Biochemist: The target is a PaaX family transcriptional regulator, or possibly one domain of it, from an unclassified Parcubacteria group bacterium. What is the site like?

Structural biologist: It has an exposed strand edge and a hydrophobic patch, bordered by helices and charged loops. The structures and outcomes here are all computational predictions, with no assay behind them.

Biochemist: The target sequence is MTKEGEKVLRKWELADYSLRKPKKWDGKWRMIIFDIPEKKRKVRKQISTLFNQAGLHRLQDSVWVYPYDCEDIIGLLKTDFGIGKDLLYVIANEIENDKHLRSEFGLLNS

The starting 74-residue minibinder is SRARRDRAERLALKALRALYDYSGGELRNVRIEPGPFQDVRIVVDTSSEHGPPLSFAEIERSVDAQLDEIFARQ

Predicted complex (target, then binder):
């Protein structure tokens, strides 16, 4: 398989991962925080595009939230984009007053 | 290294400030674990079964202590 074919497969895996939502939400929130320097603004834009495409919600500048496990996405970002020290993964076992977030993901009756 | 420790602290406090503000100050436990690729992972609890809410000053001290321990083992 060519190098170009490998890149297409990786992009497909990321999209497929975001589409394979579990049937039952575990009640936990996943947060991804990054602080990518201005000299890497092209990488930052690529990450934002990918996060939007995968369905993550931007809570505020450089803080993204998702209800489902995204450790595979984090691993790929750290290995493929070389930004492991610019990323942090946070698991909130619950968030008080999360109605707005639940609404964003269609989880109001979960 | 000290640079990586300091960056991890900065990112951790940024994340925890955002979550603290969003939850209305209901952070009750913060645990920092070694992560893959020589990084850290943070686990946060906000429900009352995890004790009283932490002040952000307490969160900062807890982050400092846990990161010191993780990076001292490097």
């Amino acid at each position: 398989m060519t190098k170009e074919g490998e890149k297409v497969l990786r992009k497909w895996e990321l999209a497929d991962y975001s589409l394979r939502k579990p049937k039952k939400w575990d009640g936990k929130w996943r947060m991804i925080i990054f602080d990518i320097p201005e000299k890497k603004r092209k990488v930052r834009k690529q990450i934002s595009t990918l996060f939007n495409q995968a369905g993550l919600h931007r809570l505020q500048d450089s803080v993204w939230v998702y209800p489902y496990d995204c450790e595979d996405i984090i691993g790929l970002l750290k290995t493929d984009f070389g930004i492991g020290k610019d990323l942090l993964y946070v698991i909130a076992n619950e968030i008080e007053n999360d109605k707005h977030l639940r609404s964003e993901f269609g989880l109001l009756n979960s | 290294s000290r640079a990586r420790r300091d960056r991890a602290e900065r990112l951790a406090l940024k994340a925890l400030r955002a979550l603290y503000d969003y939850s209305g100050g209901e952070l009750r436990n913060v645990r920092i674990e070694p992560g893959p690729f020589q990084d850290v992972r943070i686990v946060v609890d906000t429900s009352s079964e995890h004790g009283p809410p932490l002040s952000f000053a307490e969160i900062e001290r807890s982050v400092d202590a846990q990161l010191d321990e993780i990076f001292a083992r490097q």

Does it bind the target better with p.Leu11Val and p.Tyr22His?

Structural biologist: No, it is predicted to bind worse. In the starting design, the binder's first helix rests Leu11 against target Phe34, Asp35 and Asp86 through Leu88, and Tyr22 against target Leu59, Ile95 and Leu101. Smaller side chains may loosen both patches, but the mutant cannot be placed reliably enough to tell.

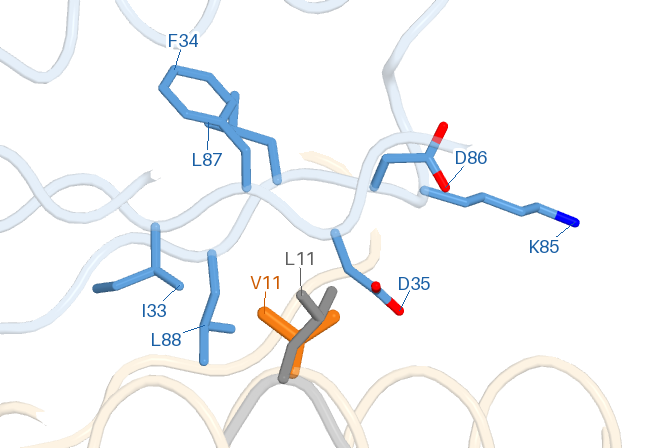
Position 11 in p.Leu11Val lies near target Phe34 and Leu88, with the old side chain gray, the new one orange and target residues blue. Here and below, any dashes link polar atoms that lie close in one sampled model; the text counts only contacts that most of the models share.

Biochemist: Is it a worse binder than the incumbent, our best design so far, after p.Ala15Phe, p.Ala18Asn and p.Val44Trp?

Structural biologist: Yes, far worse in the prediction. Binder Ala15 sits against target Ile33, Ala18 against Gln60 and Val63, and Val44 against Ala92. Enlarging all three could crowd the interface, though the mutant's position is too uncertain to show it.

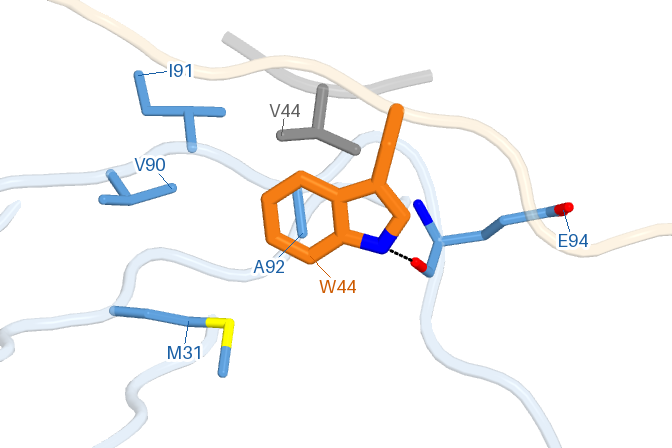
The p.Val44Trp substitution is shown with target Met31, Val90 and Ala92.

Biochemist: Suppose I'm considering ordering p.Ser23Lys with p.Val44Gly. Better or worse?

Structural biologist: Worse; predicted binding drops sharply, and no dependable arrangement emerges. Binder Ser23 only grazes the target, whereas the Val44 backbone hydrogen-bonds to target Ile91 and Asn93. Flexible glycine may destabilize that strand pairing.

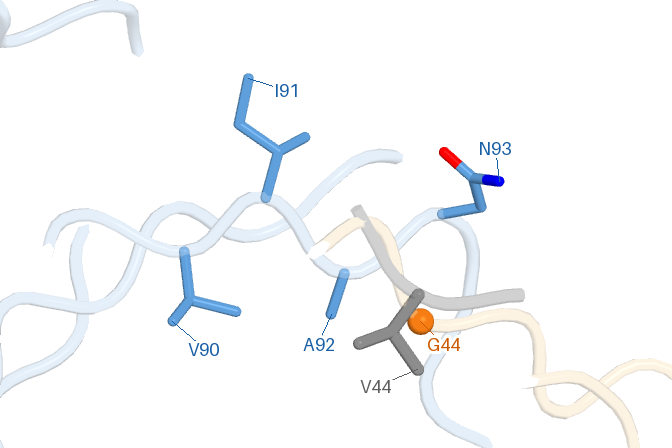
The p.Val44Gly substitution is shown beside target Val90 through Asn93.

Biochemist: Say we engineer in p.Val43Pro, p.Ser47Val and p.His50Leu. Gain, loss or no real change?

Structural biologist: A predicted loss. Binder Ser47 hydrogen-bonds to target Glu94, while valine merely touches it, and Leu50 gives up histidine's faint contact there. Position 43 stays peripheral, but proline is a poor strand former and may contribute.

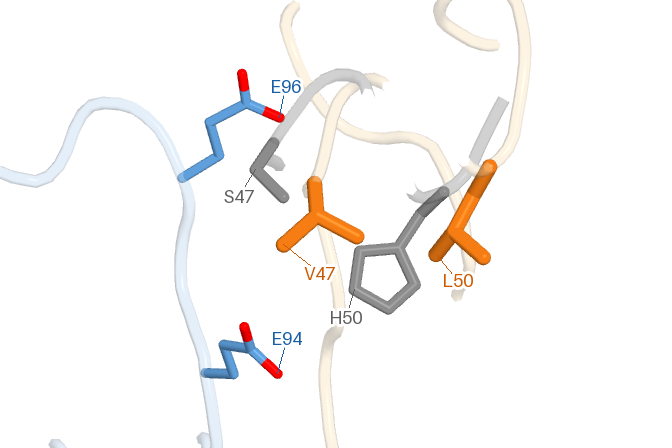
The p.Ser47Val and p.His50Leu substitutions appear near target Glu94 and Glu96, with the old binder overlaid on the new pose.

Biochemist: Any binding benefit from p.Val44Ser, p.Asp45Phe and p.Ser47Leu?

Structural biologist: No predicted benefit, no harm. All three binder positions lose their hydrogen bonds to the target's Ile91 to Glu94 stretch. Removing Asp45 may relieve repulsion from target Glu94, and binder Asp21 gains a hydrogen bond to target Gln60, but the contacts don't fully explain the tie. The starting design stays.

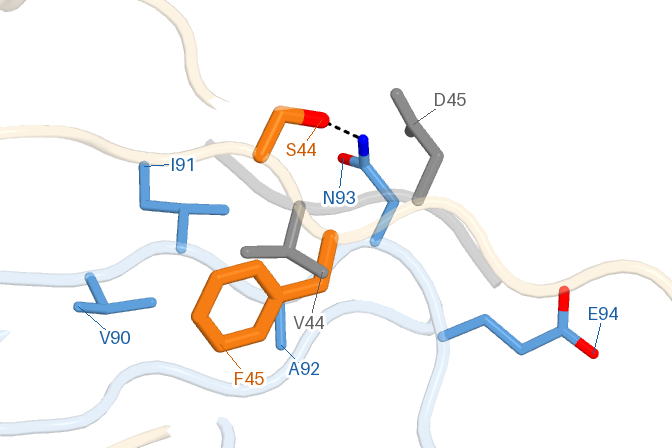
The p.Val44Ser and p.Asp45Phe substitutions are shown along target Val90 through Glu94.

Biochemist: Does it bind better with p.Gln38Asn and p.Ile42Val?

Structural biologist: Yes, it is predicted to, and this mutant becomes the incumbent. Binder Gln38 makes no lasting contact, but the shorter Asn38 hydrogen-bonds to the target backbone at Lys85 and Leu87. Val42 keeps isoleucine's contacts with target Leu88 and Val90, and adds backbone pairing with Tyr89 to that with Ile91. Either could help, apparently outweighing a lost salt bridge from binder Arg7 to target Asp86.

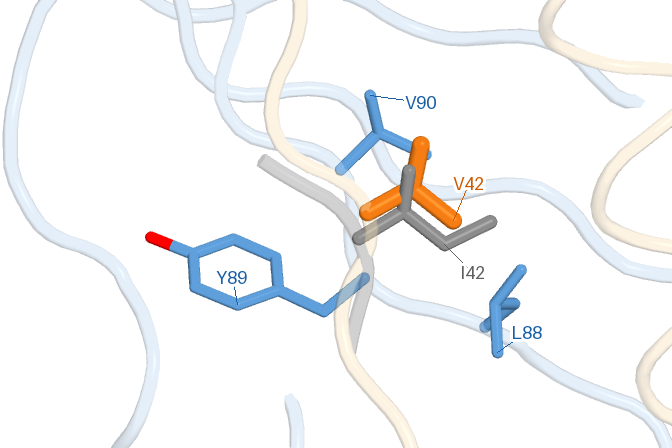
The p.Ile42Val substitution is shown with target Leu88, Tyr89 and Val90.

Biochemist: Is it worse than that incumbent after p.Leu27Ile and p.Gly35Ser?

Structural biologist: No, predicted binding improves, so both carry forward. Binder position 27 stays clear of the target, while Ser35 supplies a hydroxyl, which glycine lacks, to hydrogen-bond with target Glu71. Nearby, binder Phe37 shifts from target Lys78 to Glu71 and Asp72, and Asn38 reaches the target's Gly84 backbone. Serine seems the likelier cause, though it isn't isolated.

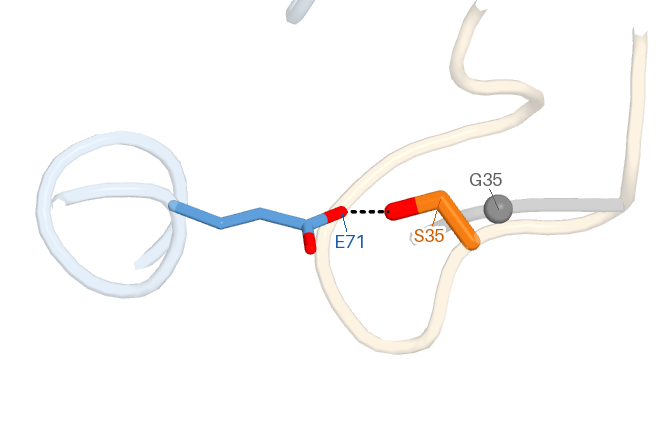
The p.Gly35Ser substitution is shown with target Glu71.

Biochemist: If I order p.Val42Phe with p.Val44Ser, should I expect better or worse binding?

Structural biologist: Expect much worse. Binder Phe42 still meets target Leu88 and Val90 but loses the backbone pairing with Tyr89, while Ser44 keeps valine's backbone bonds. Binder Asn38 also lets go of target Gly84. The bulky ring may be prying the strands apart.

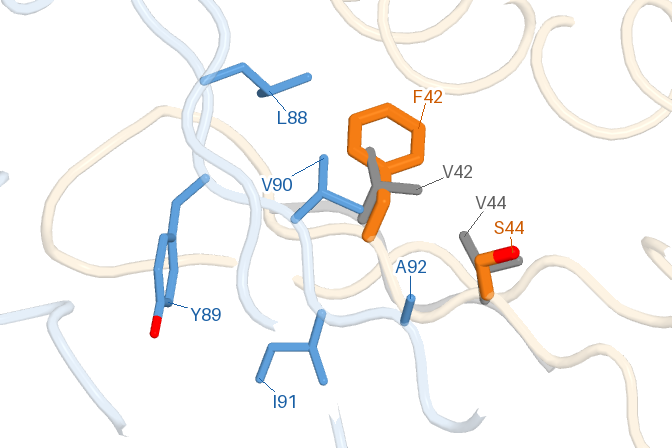
The p.Val42Phe and p.Val44Ser substitutions are shown along target Leu88 through Ala92.

Biochemist: Say we introduce p.Arg10Gly, p.Leu11Val and p.Phe37Met. Gain, loss or neither?

Structural biologist: A computed loss. Gly10 gives up the binder's Arg10 salt bridge to target Asp35, although binder Lys14 forms one instead. Val11 retains only target Leu88 from leucine's broad footprint, and Met37 keeps most of phenylalanine's contacts. Both mutants with Val11 fall behind, suggesting that leucine's reach matters.

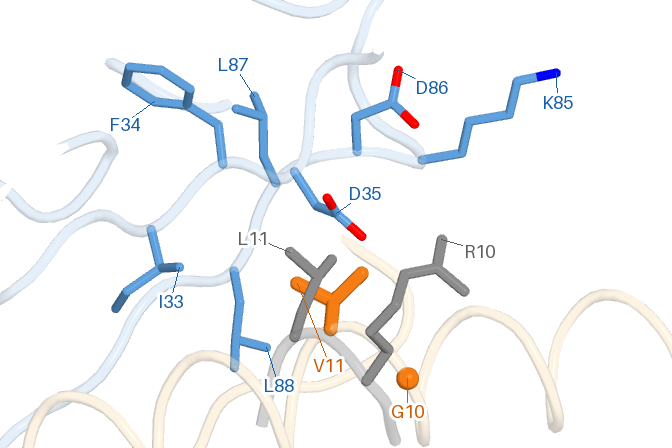
The p.Leu11Val and p.Arg10Gly substitutions are shown near target Phe34, Asp35 and Leu88.

Biochemist: Any benefit from p.Tyr22Lys and p.Ser35Gly?

Structural biologist: None; the pair is predicted to be a major liability. Binder Lys22 keeps target Leu59 but loses tyrosine's hydrophobic partners Ile95 and Leu101. Reverting to Gly35 removes the hydrogen bond to target Glu71, and the contacts that binder Phe37 and Asn38 gained alongside serine also disappear. That suggests Ser35 organizes this region.

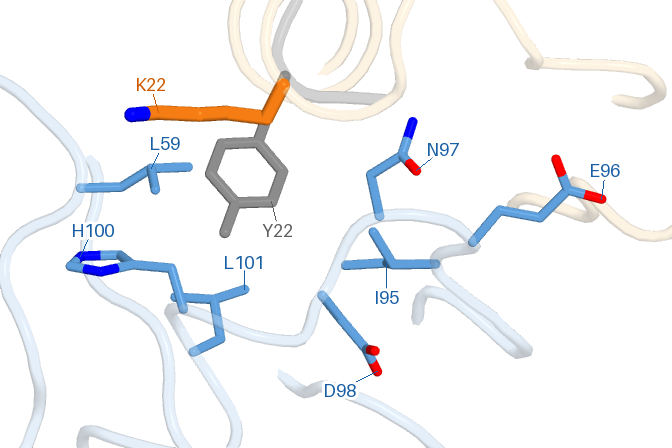
The p.Tyr22Lys substitution is shown near target Leu59, Ile95 and Leu101.

Biochemist: Does it bind better with p.Leu19Trp and p.Ser23His?

Structural biologist: No, worse in the prediction. Binder Trp19 adds target Trp29 and Ala92 to leucine's Met31 and Ile95, and His23 reaches Ile95, unlike serine. However, binder Tyr22 loses Ile95 and Ala18 loses target Gln60, so the extra bulk may displace its neighbours.

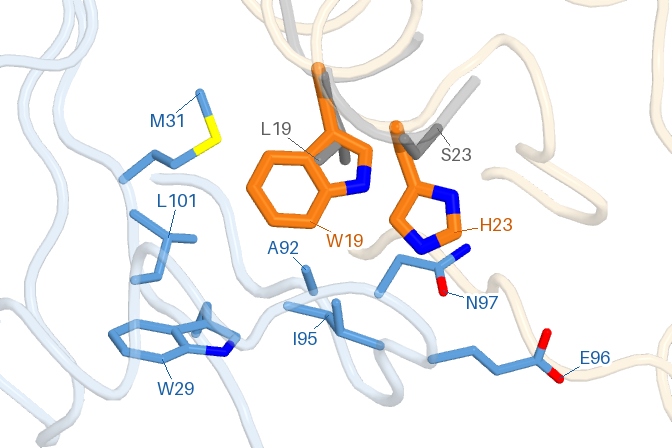
The p.Leu19Trp and p.Ser23His substitutions are shown with target Trp29, Met31 and Ile95.

Biochemist: Is it a worse binder after p.Ser23Arg, p.Asp45Thr and p.Ser47Tyr?

Structural biologist: Yes, predicted binding is far worse. Binder Arg23 gains a hydrogen bond to the target's Asn97 backbone, Thr45 keeps aspartate's bond to Asn93, and Tyr47 covers Glu94 through Glu96, where serine hardly reaches. Yet binder Leu11 loses target Phe34 and Leu87, and Tyr22 loses Ile95. Large additions at the rim may unseat the helix.

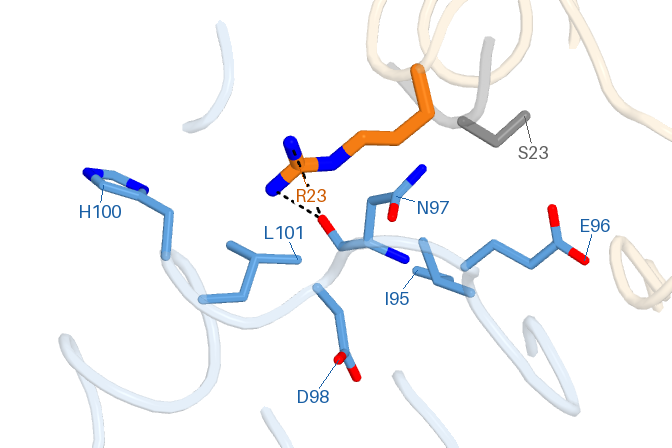
The p.Ser23Arg substitution is shown near target Ile95, Glu96 and Asn97.

Biochemist: I'm weighing an order for p.Ala15Thr with p.Asn38Glu. Better or worse?

Structural biologist: Worse; modelled binding drops. Binder Thr15 meets target Met31 and Val90 in place of alanine's Ile33. Glu38 loses asparagine's contact with target Ile74 and its hydrogen bonds to the Gly84 and Leu87 backbone, plausibly because a carboxylate cannot donate to carbonyls. Binder Ser35 loses its bond to target Glu71 too.

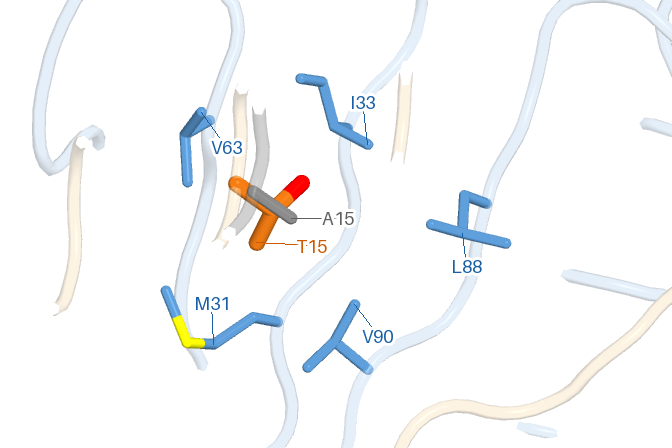
The p.Ala15Thr substitution is shown with target Met31, Ile33 and Val90.

Biochemist: Say we make p.Tyr22Arg, p.Phe37His and p.Val43Ala. Gain, loss or no change?

Structural biologist: A predicted loss. Binder Arg22 keeps only target Leu59 of tyrosine's partners, and binder Ala18 slips off target Gln60 and Val63. His37 preserves phenylalanine's contacts and adds hydrogen bonds to target Asp72 and Lys78, while position 43 remains marginal. The lost helix contacts may be the cost.

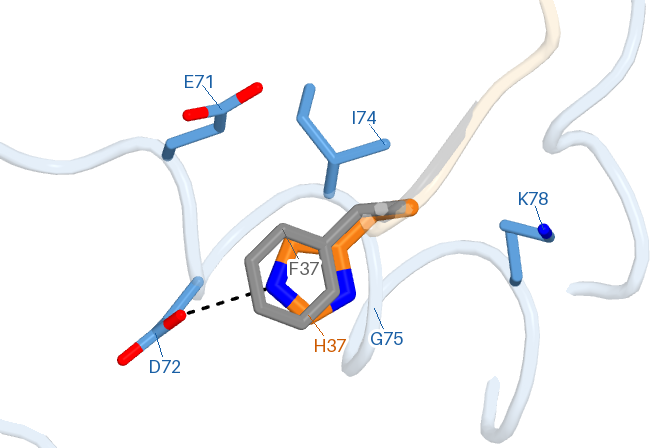
The p.Phe37His substitution is shown with target Glu71, Asp72 and Lys78.

Biochemist: Any benefit from p.Ala15Arg and p.Ala18Ser?

Structural biologist: None, a severe predicted liability, with no trustworthy placement of the binder. These binder alanines face target Ile33, Gln60 and Val63. A long, charged arginine probably fits badly against Ile33, though serine could share the blame.

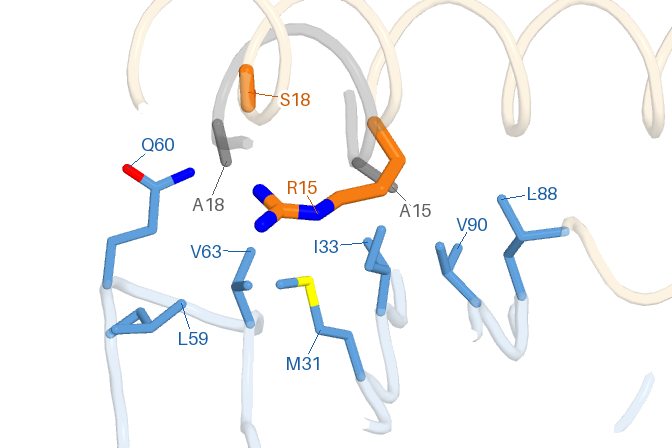
The p.Ala15Arg and p.Ala18Ser substitutions are shown near target Ile33, Gln60 and Val63.

Biochemist: Does it bind better with p.Glu26Gln, p.Ile32Val and p.Val44Tyr?

Structural biologist: Yes, better by prediction, and all three enter the incumbent. Binder Tyr44 keeps valine's backbone bonds and adds side-chain contact with target Val90, Ala92 and Ile95. Gln26 drops glutamate's contact with target Glu96, perhaps easing repulsion, while position 32 stays off the interface. Binder Lys14 gains a salt bridge to target Asp35, although Leu11 loses target Phe34 and Leu87.

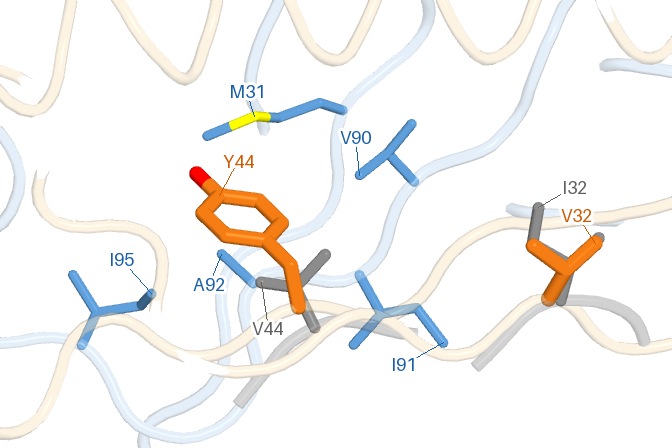
The p.Val44Tyr and p.Ile32Val substitutions are shown with target Val90, Ala92 and Ile95.

Biochemist: Is it worse than the incumbent after p.Tyr44Ile and p.Ser47Asn?

Structural biologist: Yes, it is predicted to bind worse. Binder Ile44 keeps target Val90 and Ala92 but falls short of Ile95. Asn47 loses serine's backbone bond with target Glu94 and its contact with Glu96, and the binder's Lys14 salt bridge goes. Tyrosine's reach may matter, but these effects can't be separated.

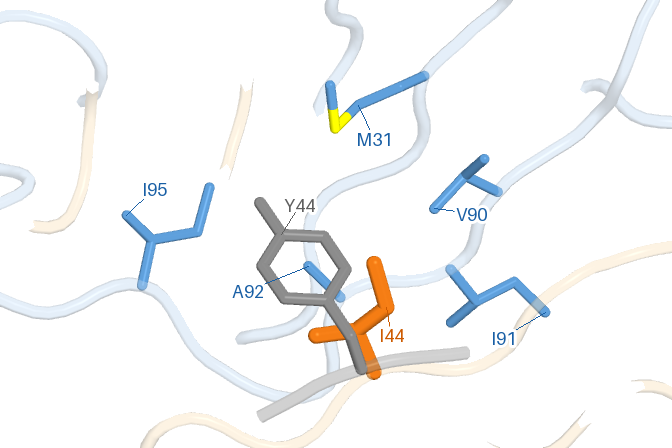
The p.Tyr44Ile substitution is shown with target Val90, Ala92 and Ile95.

Biochemist: Would ordering p.Ala18Val with p.Tyr22Asp get me better or worse binding?

Structural biologist: Neither; the prediction is about the same, so the incumbent stands. Binder Val18 sits more firmly against target Gln60 than alanine does, while Asp22 only brushes Leu59. In this incumbent, Tyr22 already lacks its contacts with target Ile95 and Leu101, so there may be less to lose.

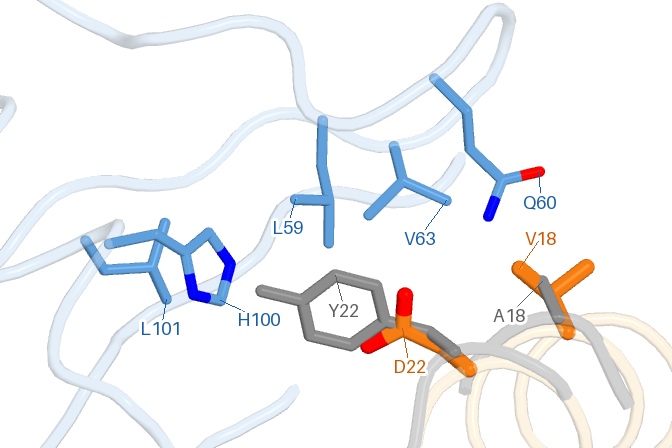
The p.Tyr22Asp and p.Ala18Val substitutions are shown near target Leu59, Gln60 and Val63.

Biochemist: Say we engineer in p.Val42Pro and p.Asp45Phe. Gain, loss or no real change?

Structural biologist: A large predicted loss. Binder Pro42 still touches target Leu88 and Val90, but backbone pairing with Tyr89 and Ile91 vanishes, as suits a residue with no amide hydrogen. Phe45 loses aspartate's hydrogen bonds to target Asn93 and Glu94. Since Phe45 also appears in a neutral mutant, proline is the stronger suspect.

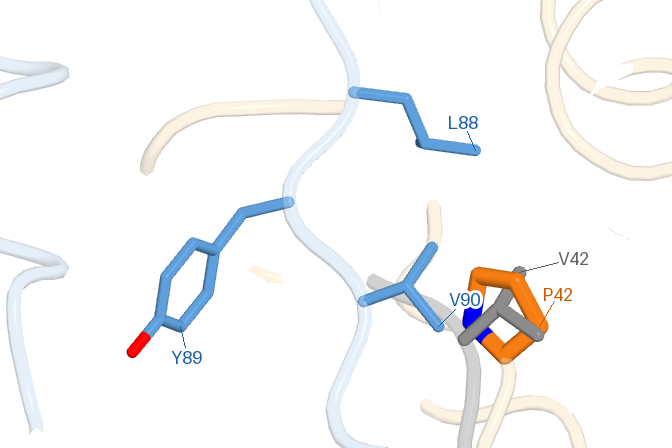
The p.Val42Pro substitution is shown with target Leu88, Tyr89 and Val90.

Biochemist: Which design is best overall?

Structural biologist: The one carrying p.Glu26Gln, p.Leu27Ile, p.Ile32Val, p.Gly35Ser, p.Gln38Asn, p.Ile42Val and p.Val44Tyr. It is predicted to bind far better than the start, with a confidently modelled interface.

Its sequence is SRARRDRAERLALKALRALYDYSGGQIRNVRVEPSPFNDVRVVYDTSSEHGPPLSFAEIERSVDAQLDEIFARQ

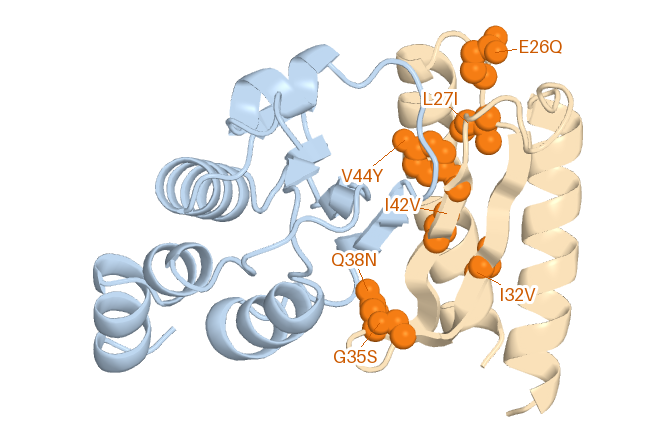
The whole final complex is shown with the target pale blue, the binder pale orange and side chains that differ from the start as orange spheres.

Biochemist: So what does this target want from a binder?

Structural biologist: The predictions favor a strand paired with target Tyr89, Ile91 and Asn93, with compact valine at binder position 42 and tyrosine at 44 reaching toward target Ile95. They favor small hydrogen-bond donors nearby: binder Ser35 for target Glu71 and Asn38 for the backbone at Gly84 and Leu87. Binder Ser47 suits the loop beside target Glu94.

On the binder's helix, they favor leucine at 11 and 19, alanine at 15, and basic residues facing target Asp35. Position 22 appears more tolerant once Tyr44 is present.

They disfavor proline or glycine in the pairing strand, bulk at binder positions 15, 19, 23 and 42, and glutamate at 38. Because the substitutions come in groups, each preference is an inference, but added contacts often fail to pay when established ones are lost.